Client: The target is a PPOX class F420-dependent oxidoreductase from Micrococcales.

Target sequence: MTVQTFQALATEDFVLLTTFRRDGRAVPTPVWVAALDGRLVVSTPEGTGKLKRLAHTQRVTLQPCSRRGAPTPGTTVIEGIAEVSRDPEVRRAAEKRLLAKYRLQWRVVLLIERIVRQGRAKPRPVVIIDPTPAG

Starting minibinder: MSEEEFKKLLKENAKLIYEELDKLKNAKDFIEFVVILGVAFLEMGMSEEDLRKMIMKFLKKYAKKYGLDIEKDFEKILERVAEMLSQ

Consultant: Every structure and binding outcome here is a prediction, and nothing has been measured.

Client: Binder N13, in helix 1, rests against target I115. Can I order N to L at position 13 without expecting to lose binding?

Consultant: No, predicted binding drops. Leucine still touches I115, so the contacts don't explain why.

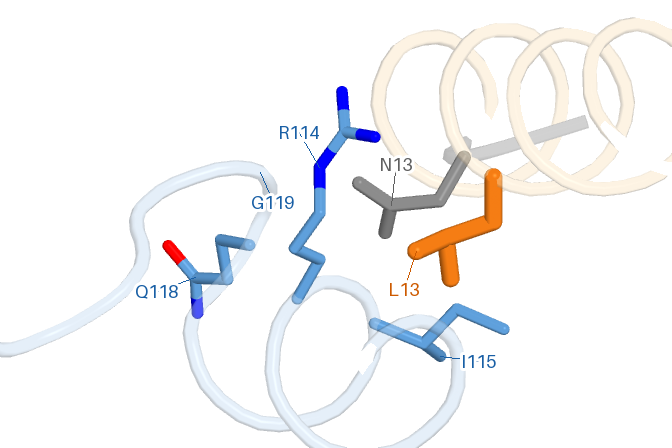
N to L at position 13 near target I115, with the old side chain gray, the new one orange and target residues blue. Dashes in these pictures mark polar contacts in a single prediction; a bond that most other predictions lack is treated as absent in the text.

Client: Binder L16 touches target R114 and I115. In helix 2, F33 meets target R107, V108 and L111, while L37 grazes V108, L111 and I112. Do L to Q at 16, F to G at 33 and L to V at 37 strengthen the predicted hold?

Consultant: No, it gets far weaker, with no reliable bound arrangement. Losing so much hydrophobic surface may be responsible, but no single mutation can be blamed.

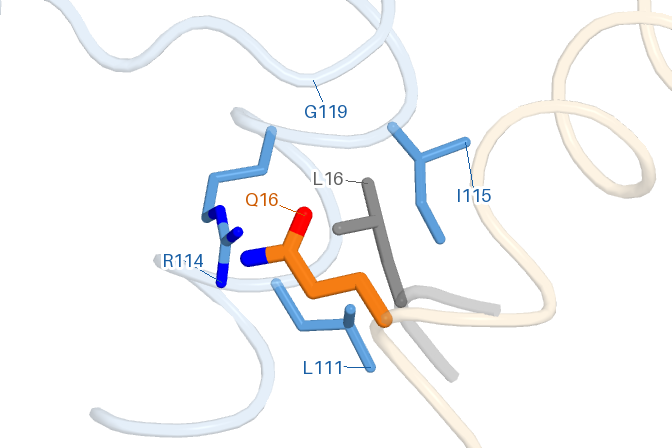
L to Q at 16, overlaid on the lead's pose near target R114 and I115.

Client: Take F to Q at position 33 alone, replacing the ring against target R107, V108 and L111. Would that mutant be expected to bind less well than the current lead?

Consultant: Yes, far less well, and its placement becomes uncertain. A polar amide probably cannot cover that greasy patch as the ring does.

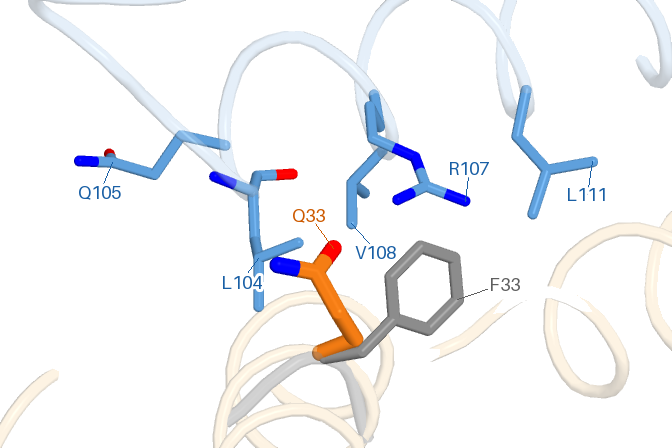
F to Q at 33, overlaid on the lead's pose near target R107, V108 and L111.

Client: Binder L9 touches target I115 and V116, E20 forms a salt bridge with R107 and touches L111, and I36 meets L104, Q105 and V108. Can I order L to F at 9, E to L at 20 and I to Y at 36 without a predicted loss?

Consultant: No, binding likely drops sharply, and no convincing complex emerges. The lost charge or either added ring could contribute.

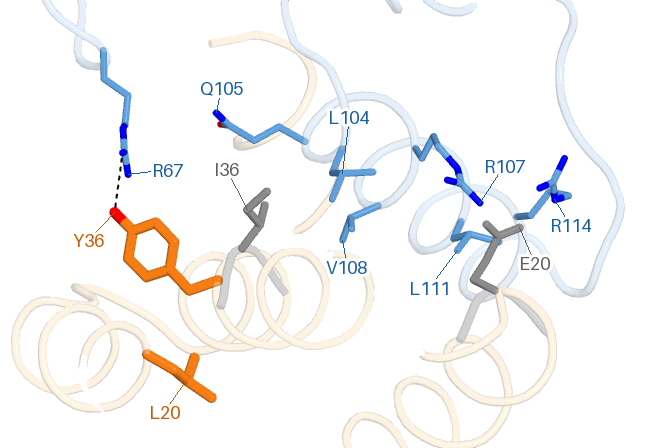
I to Y at 36 and E to L at 20, with target L104, Q105, R107 and V108.

Client: Binder L24, in a loop, only brushes target L104 and R107. Does L to P at position 24 strengthen predicted binding?

Consultant: No, it weakens greatly, leaving no dependable pose. Proline restricts the backbone and may distort the turn between helices 1 and 2.

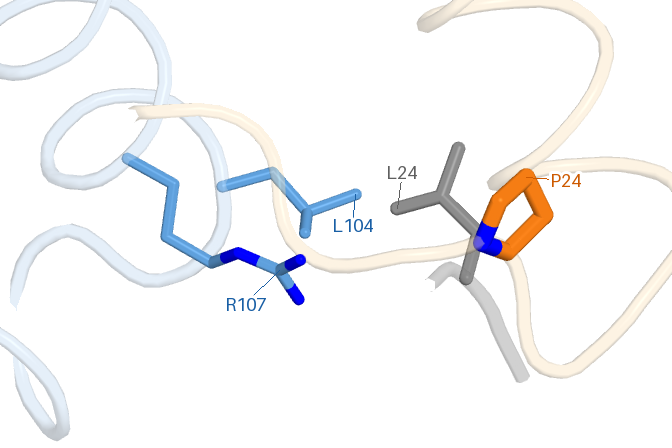
L to P at 24, overlaid on the lead's pose near target L104 and R107.

Client: Binder E19 grazes target R114, E20 pairs with R107, and F41 in helix 2 touches I112. Would E to I at 19, E to Q at 20 and F to H at 41 bind less well in the prediction?

Consultant: Yes, much less well, with no settled placement. Removing two acids near target arginines could hurt, though the histidine's effect can't be separated.

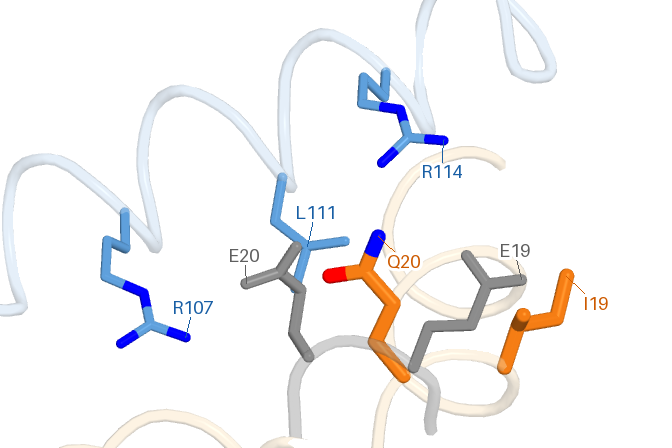
E to Q at 20 and E to I at 19, overlaid on the lead's pose near target R107 and R114.

Client: Binder L9 and I17 both touch target I115, and F33 covers V108 and L111. Can I order L to H at 9, I to M at 17 and F to N at 33 and expect to keep binding?

Consultant: No, predicted binding falls steeply and the docking is unreliable. An amide at 33 may be enough, judging by the glutamine mutant.

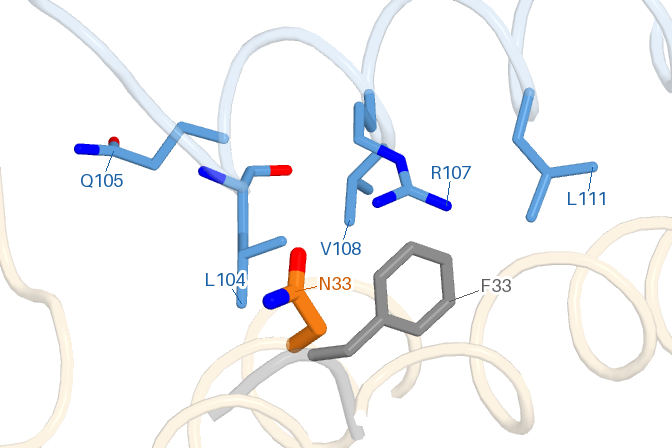
F to N at 33, overlaid on the lead's pose near target V108 and L111.

Client: Binder F41 lies against target I112. Does F to R at position 41 strengthen the modelled hold?

Consultant: No, it gets weaker. Arginine finds no stable partner, and binder L9 loses target I115. A positive charge probably suits this hydrophobic spot poorly.

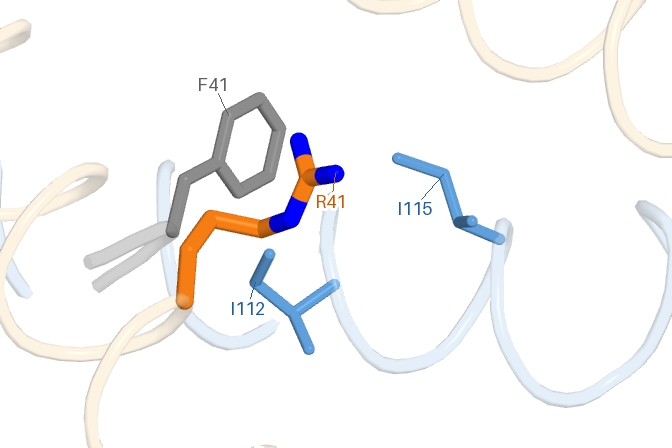
F to R at 41, with target I112 and I115.

Client: Binder I36 touches target L104, Q105 and V108. Would I to F at position 36 be predicted to bind less well?

Consultant: No, about as well. The ring meets the same residues, apparently adding nothing useful, so the starting design stays the current lead.

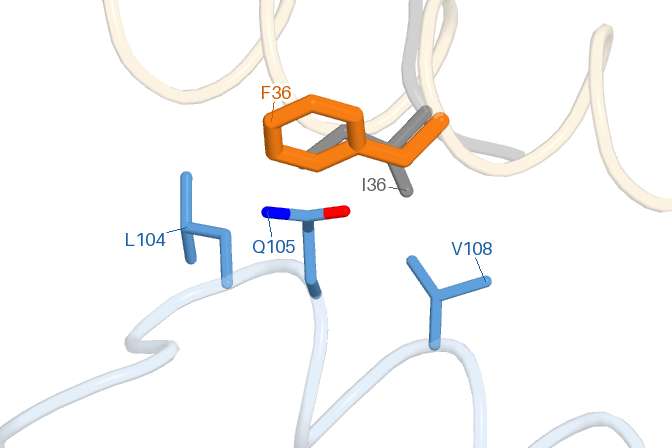
I to F at 36, with target L104, Q105 and V108.

Client: Can I order I to S at position 36, against those same residues, without an expected loss?

Consultant: Yes, binding should improve, and this becomes the current lead. Serine keeps target Q105 and V108 but leaves L104. Near the binder's C-terminus, M84 and Q87 gain backbone hydrogen bonds with target R67. The small side chain may let the binder settle into reach of that loop.

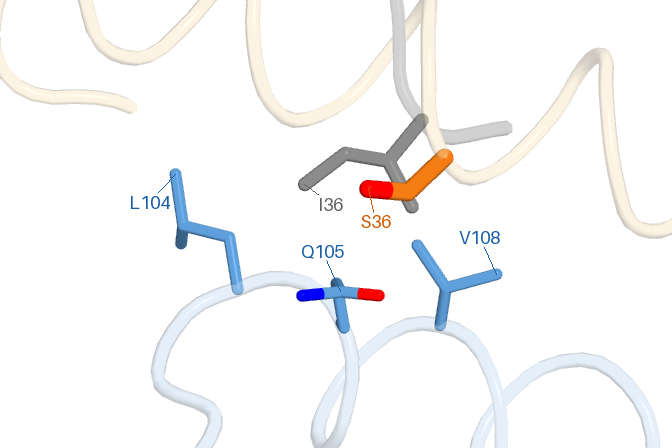
I to S at 36, with target L104, Q105 and V108.

Client: Binder S36 now touches target Q105 and V108. Does S to M at position 36 strengthen predicted binding?

Consultant: No, it gets far weaker. Methionine reaches target L104 and helix 1 gains contacts, but binder Q87 loses target R67, E20 loses a salt bridge to R114, and F33 loses L104. The longer chain seems to shift the binder.

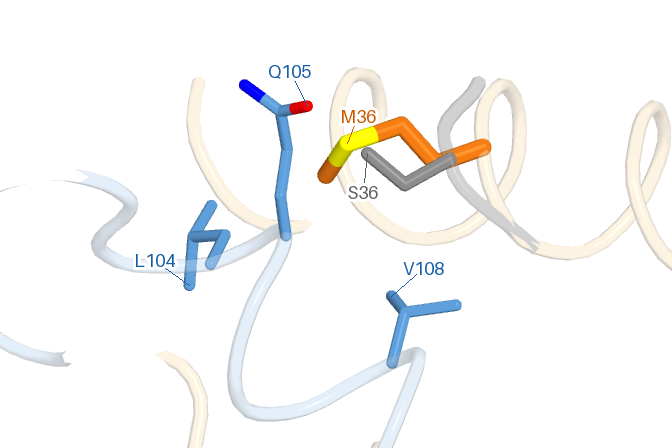
S to M at 36, with target L104, Q105 and V108.

Client: Binder L37 rests on target V108. Would L to N at position 37 bind less well in the prediction?

Consultant: Yes, far less well. Asparagine still touches V108, but both hydrogen bonds to target R67 and the salt bridge to R114 disappear. Burying a polar group here probably unsettles the fit.

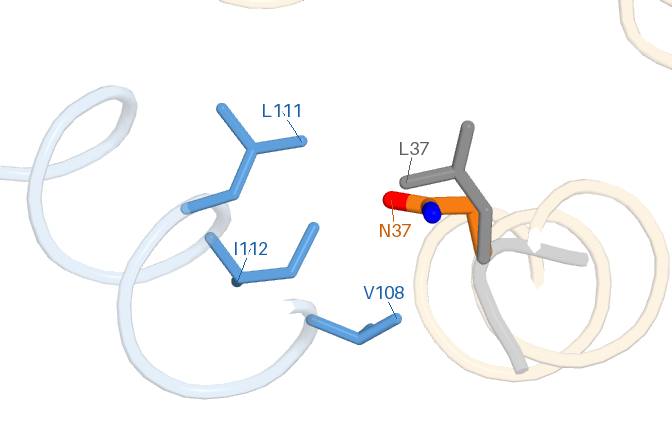
L to N at 37, with target V108, L111 and I112.

Client: Binder E20 pairs with target R107 and R114 and touches L111. Can I order E to D at position 20 without a predicted loss?

Consultant: Yes, binding should hold steady, though the current lead stays. The shorter acid hardly reaches those residues, while binder L24 gains target L104. Those salt bridges appear dispensable, at least with the charge retained.

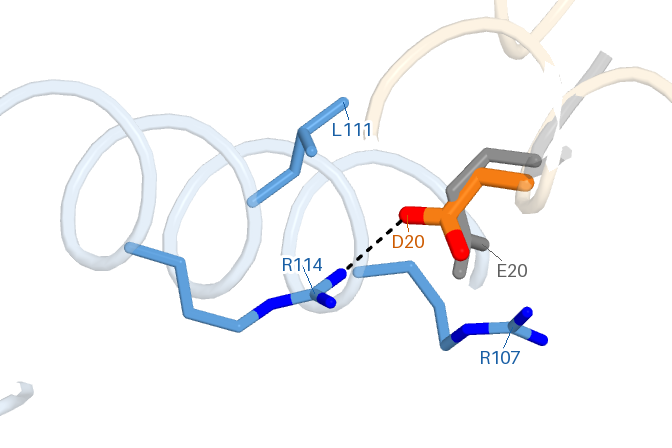
E to D at 20, with target R107, L111 and R114.

Client: Back to binder S36, beside target Q105 and V108. Does S to T at position 36 strengthen the predicted hold?

Consultant: No, it weakens. Threonine keeps both contacts, but binder L10 loses target I115, E20 loses R114, and M84 loses its bond to R67. Even an extra methyl may disturb the seating serine allows.

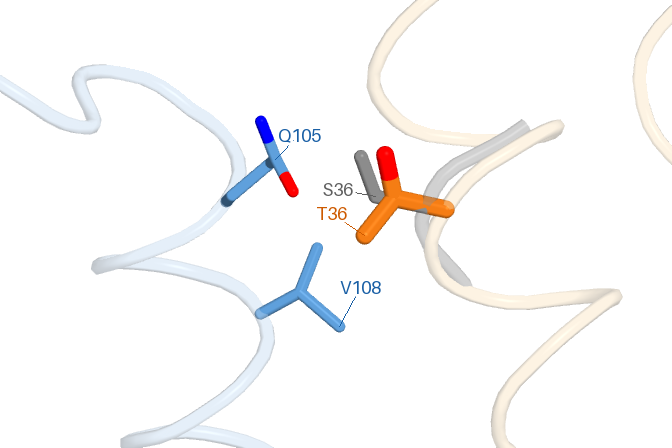
S to T at 36, with target Q105 and V108.

Client: Binder F41 still touches target I112. Would F to G at position 41 be expected to bind less well?

Consultant: No, about as well, and the current lead is unchanged. Glycine makes no lasting contact and binder F33 loses target L104, but L37 picks up I112 and L24 picks up L104. Neighbors seem to compensate for the ring.

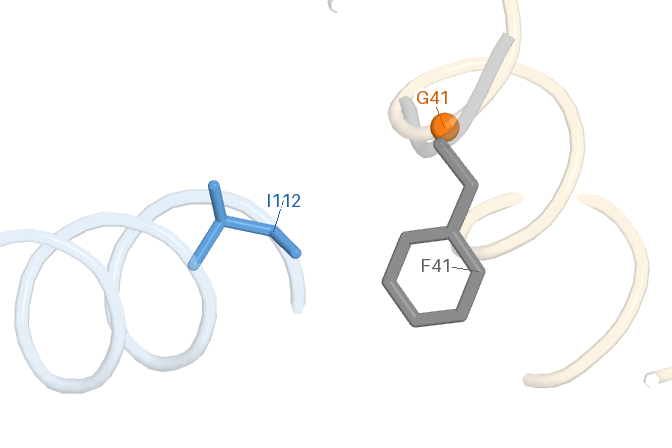
F to G at 41, with target I112.

Client: Can I order L to Q at position 37, where leucine meets target V108, and expect to keep binding?

Consultant: No, binding likely drops sharply, with no trustworthy pose. Together with asparagine, this suggests the position needs a nonpolar side chain.

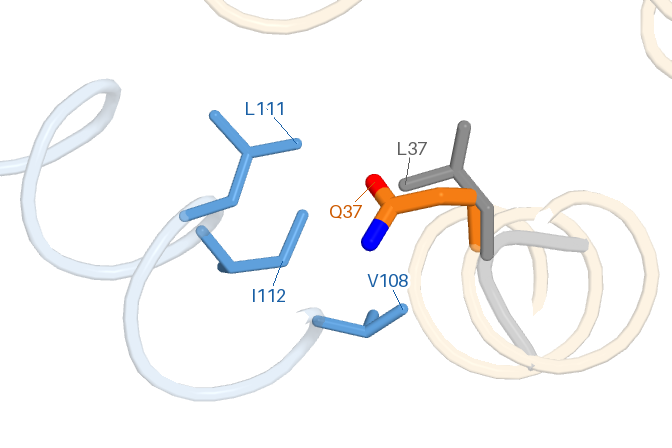
L to Q at 37, overlaid on the lead's pose near target V108 and I112.

Client: Binder E12 grazes target Q118, K23 in the loop grazes R107, and F41 touches I112. Do E to S at 12, K to D at 23 and F to L at 41 strengthen predicted binding?

Consultant: Yes, they do, and all three enter the current lead. Binder D23 makes a salt bridge and a backbone hydrogen bond with target R107. S12 has no steady partner, L41 only brushes I112, A40 loses I112, and F33 loses L104. Turning repulsion from R107 into attraction is a plausible cause, but it isn't tested alone.

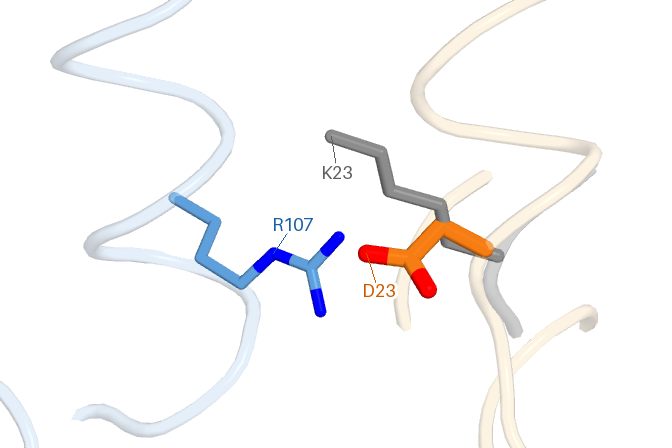
K to D at 23, with target R107.

Client: Binder E32 pairs with target R103, touches L104 and hydrogen-bonds to its backbone. S36 touches Q105 and V108, and E43 pairs with R67. Would E to F at 32, S to I at 36 and E to Q at 43 bind less well in the prediction?

Consultant: Yes, far less well. F32 lies on target L104 and Q105, and I36 keeps serine's contacts, but both salt bridges go. Binder D29 also loses R103, and M84 loses R67 and Q105. New hydrophobic contacts apparently can't compensate, though the blame can't be divided.

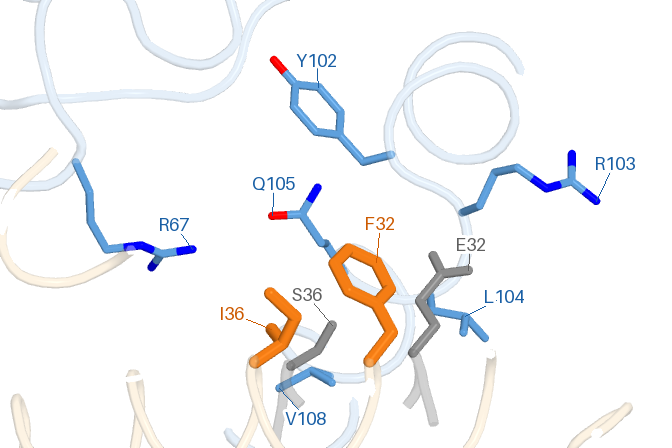
S to I at 36 and E to F at 32, with target R103, L104, Q105 and V108.

Client: Binder M84, in helix 4, touches target Q105 and bonds to R67 through its backbone. Can I order M to D at position 84 without an expected loss?

Consultant: No, binding likely drops. Aspartate scarcely reaches R67, and binder E20 loses target R114, although L37 gains I112. Methionine's packing may be what positions the backbone.

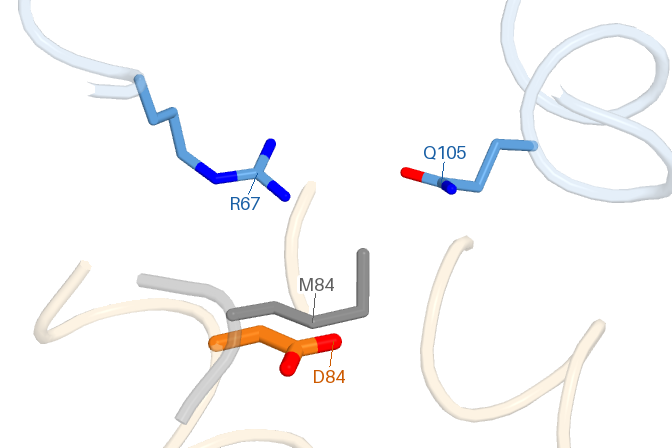
M to D at 84, with target R67 and Q105.

Client: Which design is best overall?

Consultant: The one carrying E to S at 12, K to D at 23, I to S at 36 and F to L at 41. It is predicted to bind far better than the start, with a confidently modelled interface.

Final sequence: MSEEEFKKLLKSNAKLIYEELDDLKNAKDFIEFVVSLGVALLEMGMSEEDLRKMIMKFLKKYAKKYGLDIEKDFEKILERVAEMLSQ

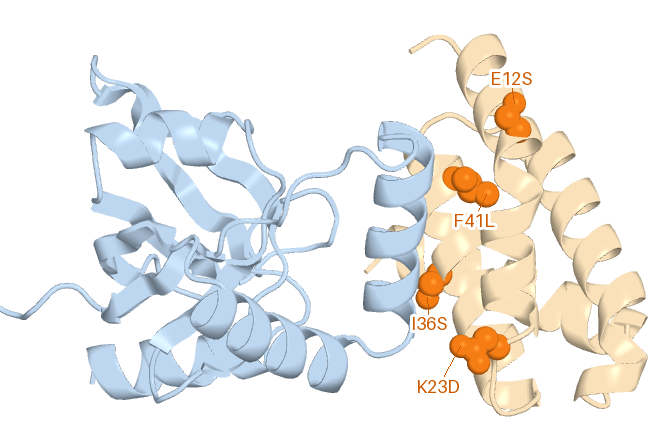
The final complex, with the target pale blue, the binder pale orange and side chains that differ from the start as orange spheres.

Client: What does this target want from a binder?

Consultant: The predictions favor hydrophobic cover along the target helix: binder F33 and L37 around target V108, M44 on I112, and L9, L10 and I17 on I115, where N13 also does better than leucine. Serine is the preferred residue among those tried at 36, and methionine beats aspartate at 84.

Around that core, they favor acids facing target arginines: binder E20 and D23 at R107, D29 and E32 at R103, and E43 at R67, though these bridges aren't individually shown to be essential. They disfavor polar amides at 33 or 37, proline at 24, arginine at the otherwise forgiving 41, and methionine or threonine in place of S36.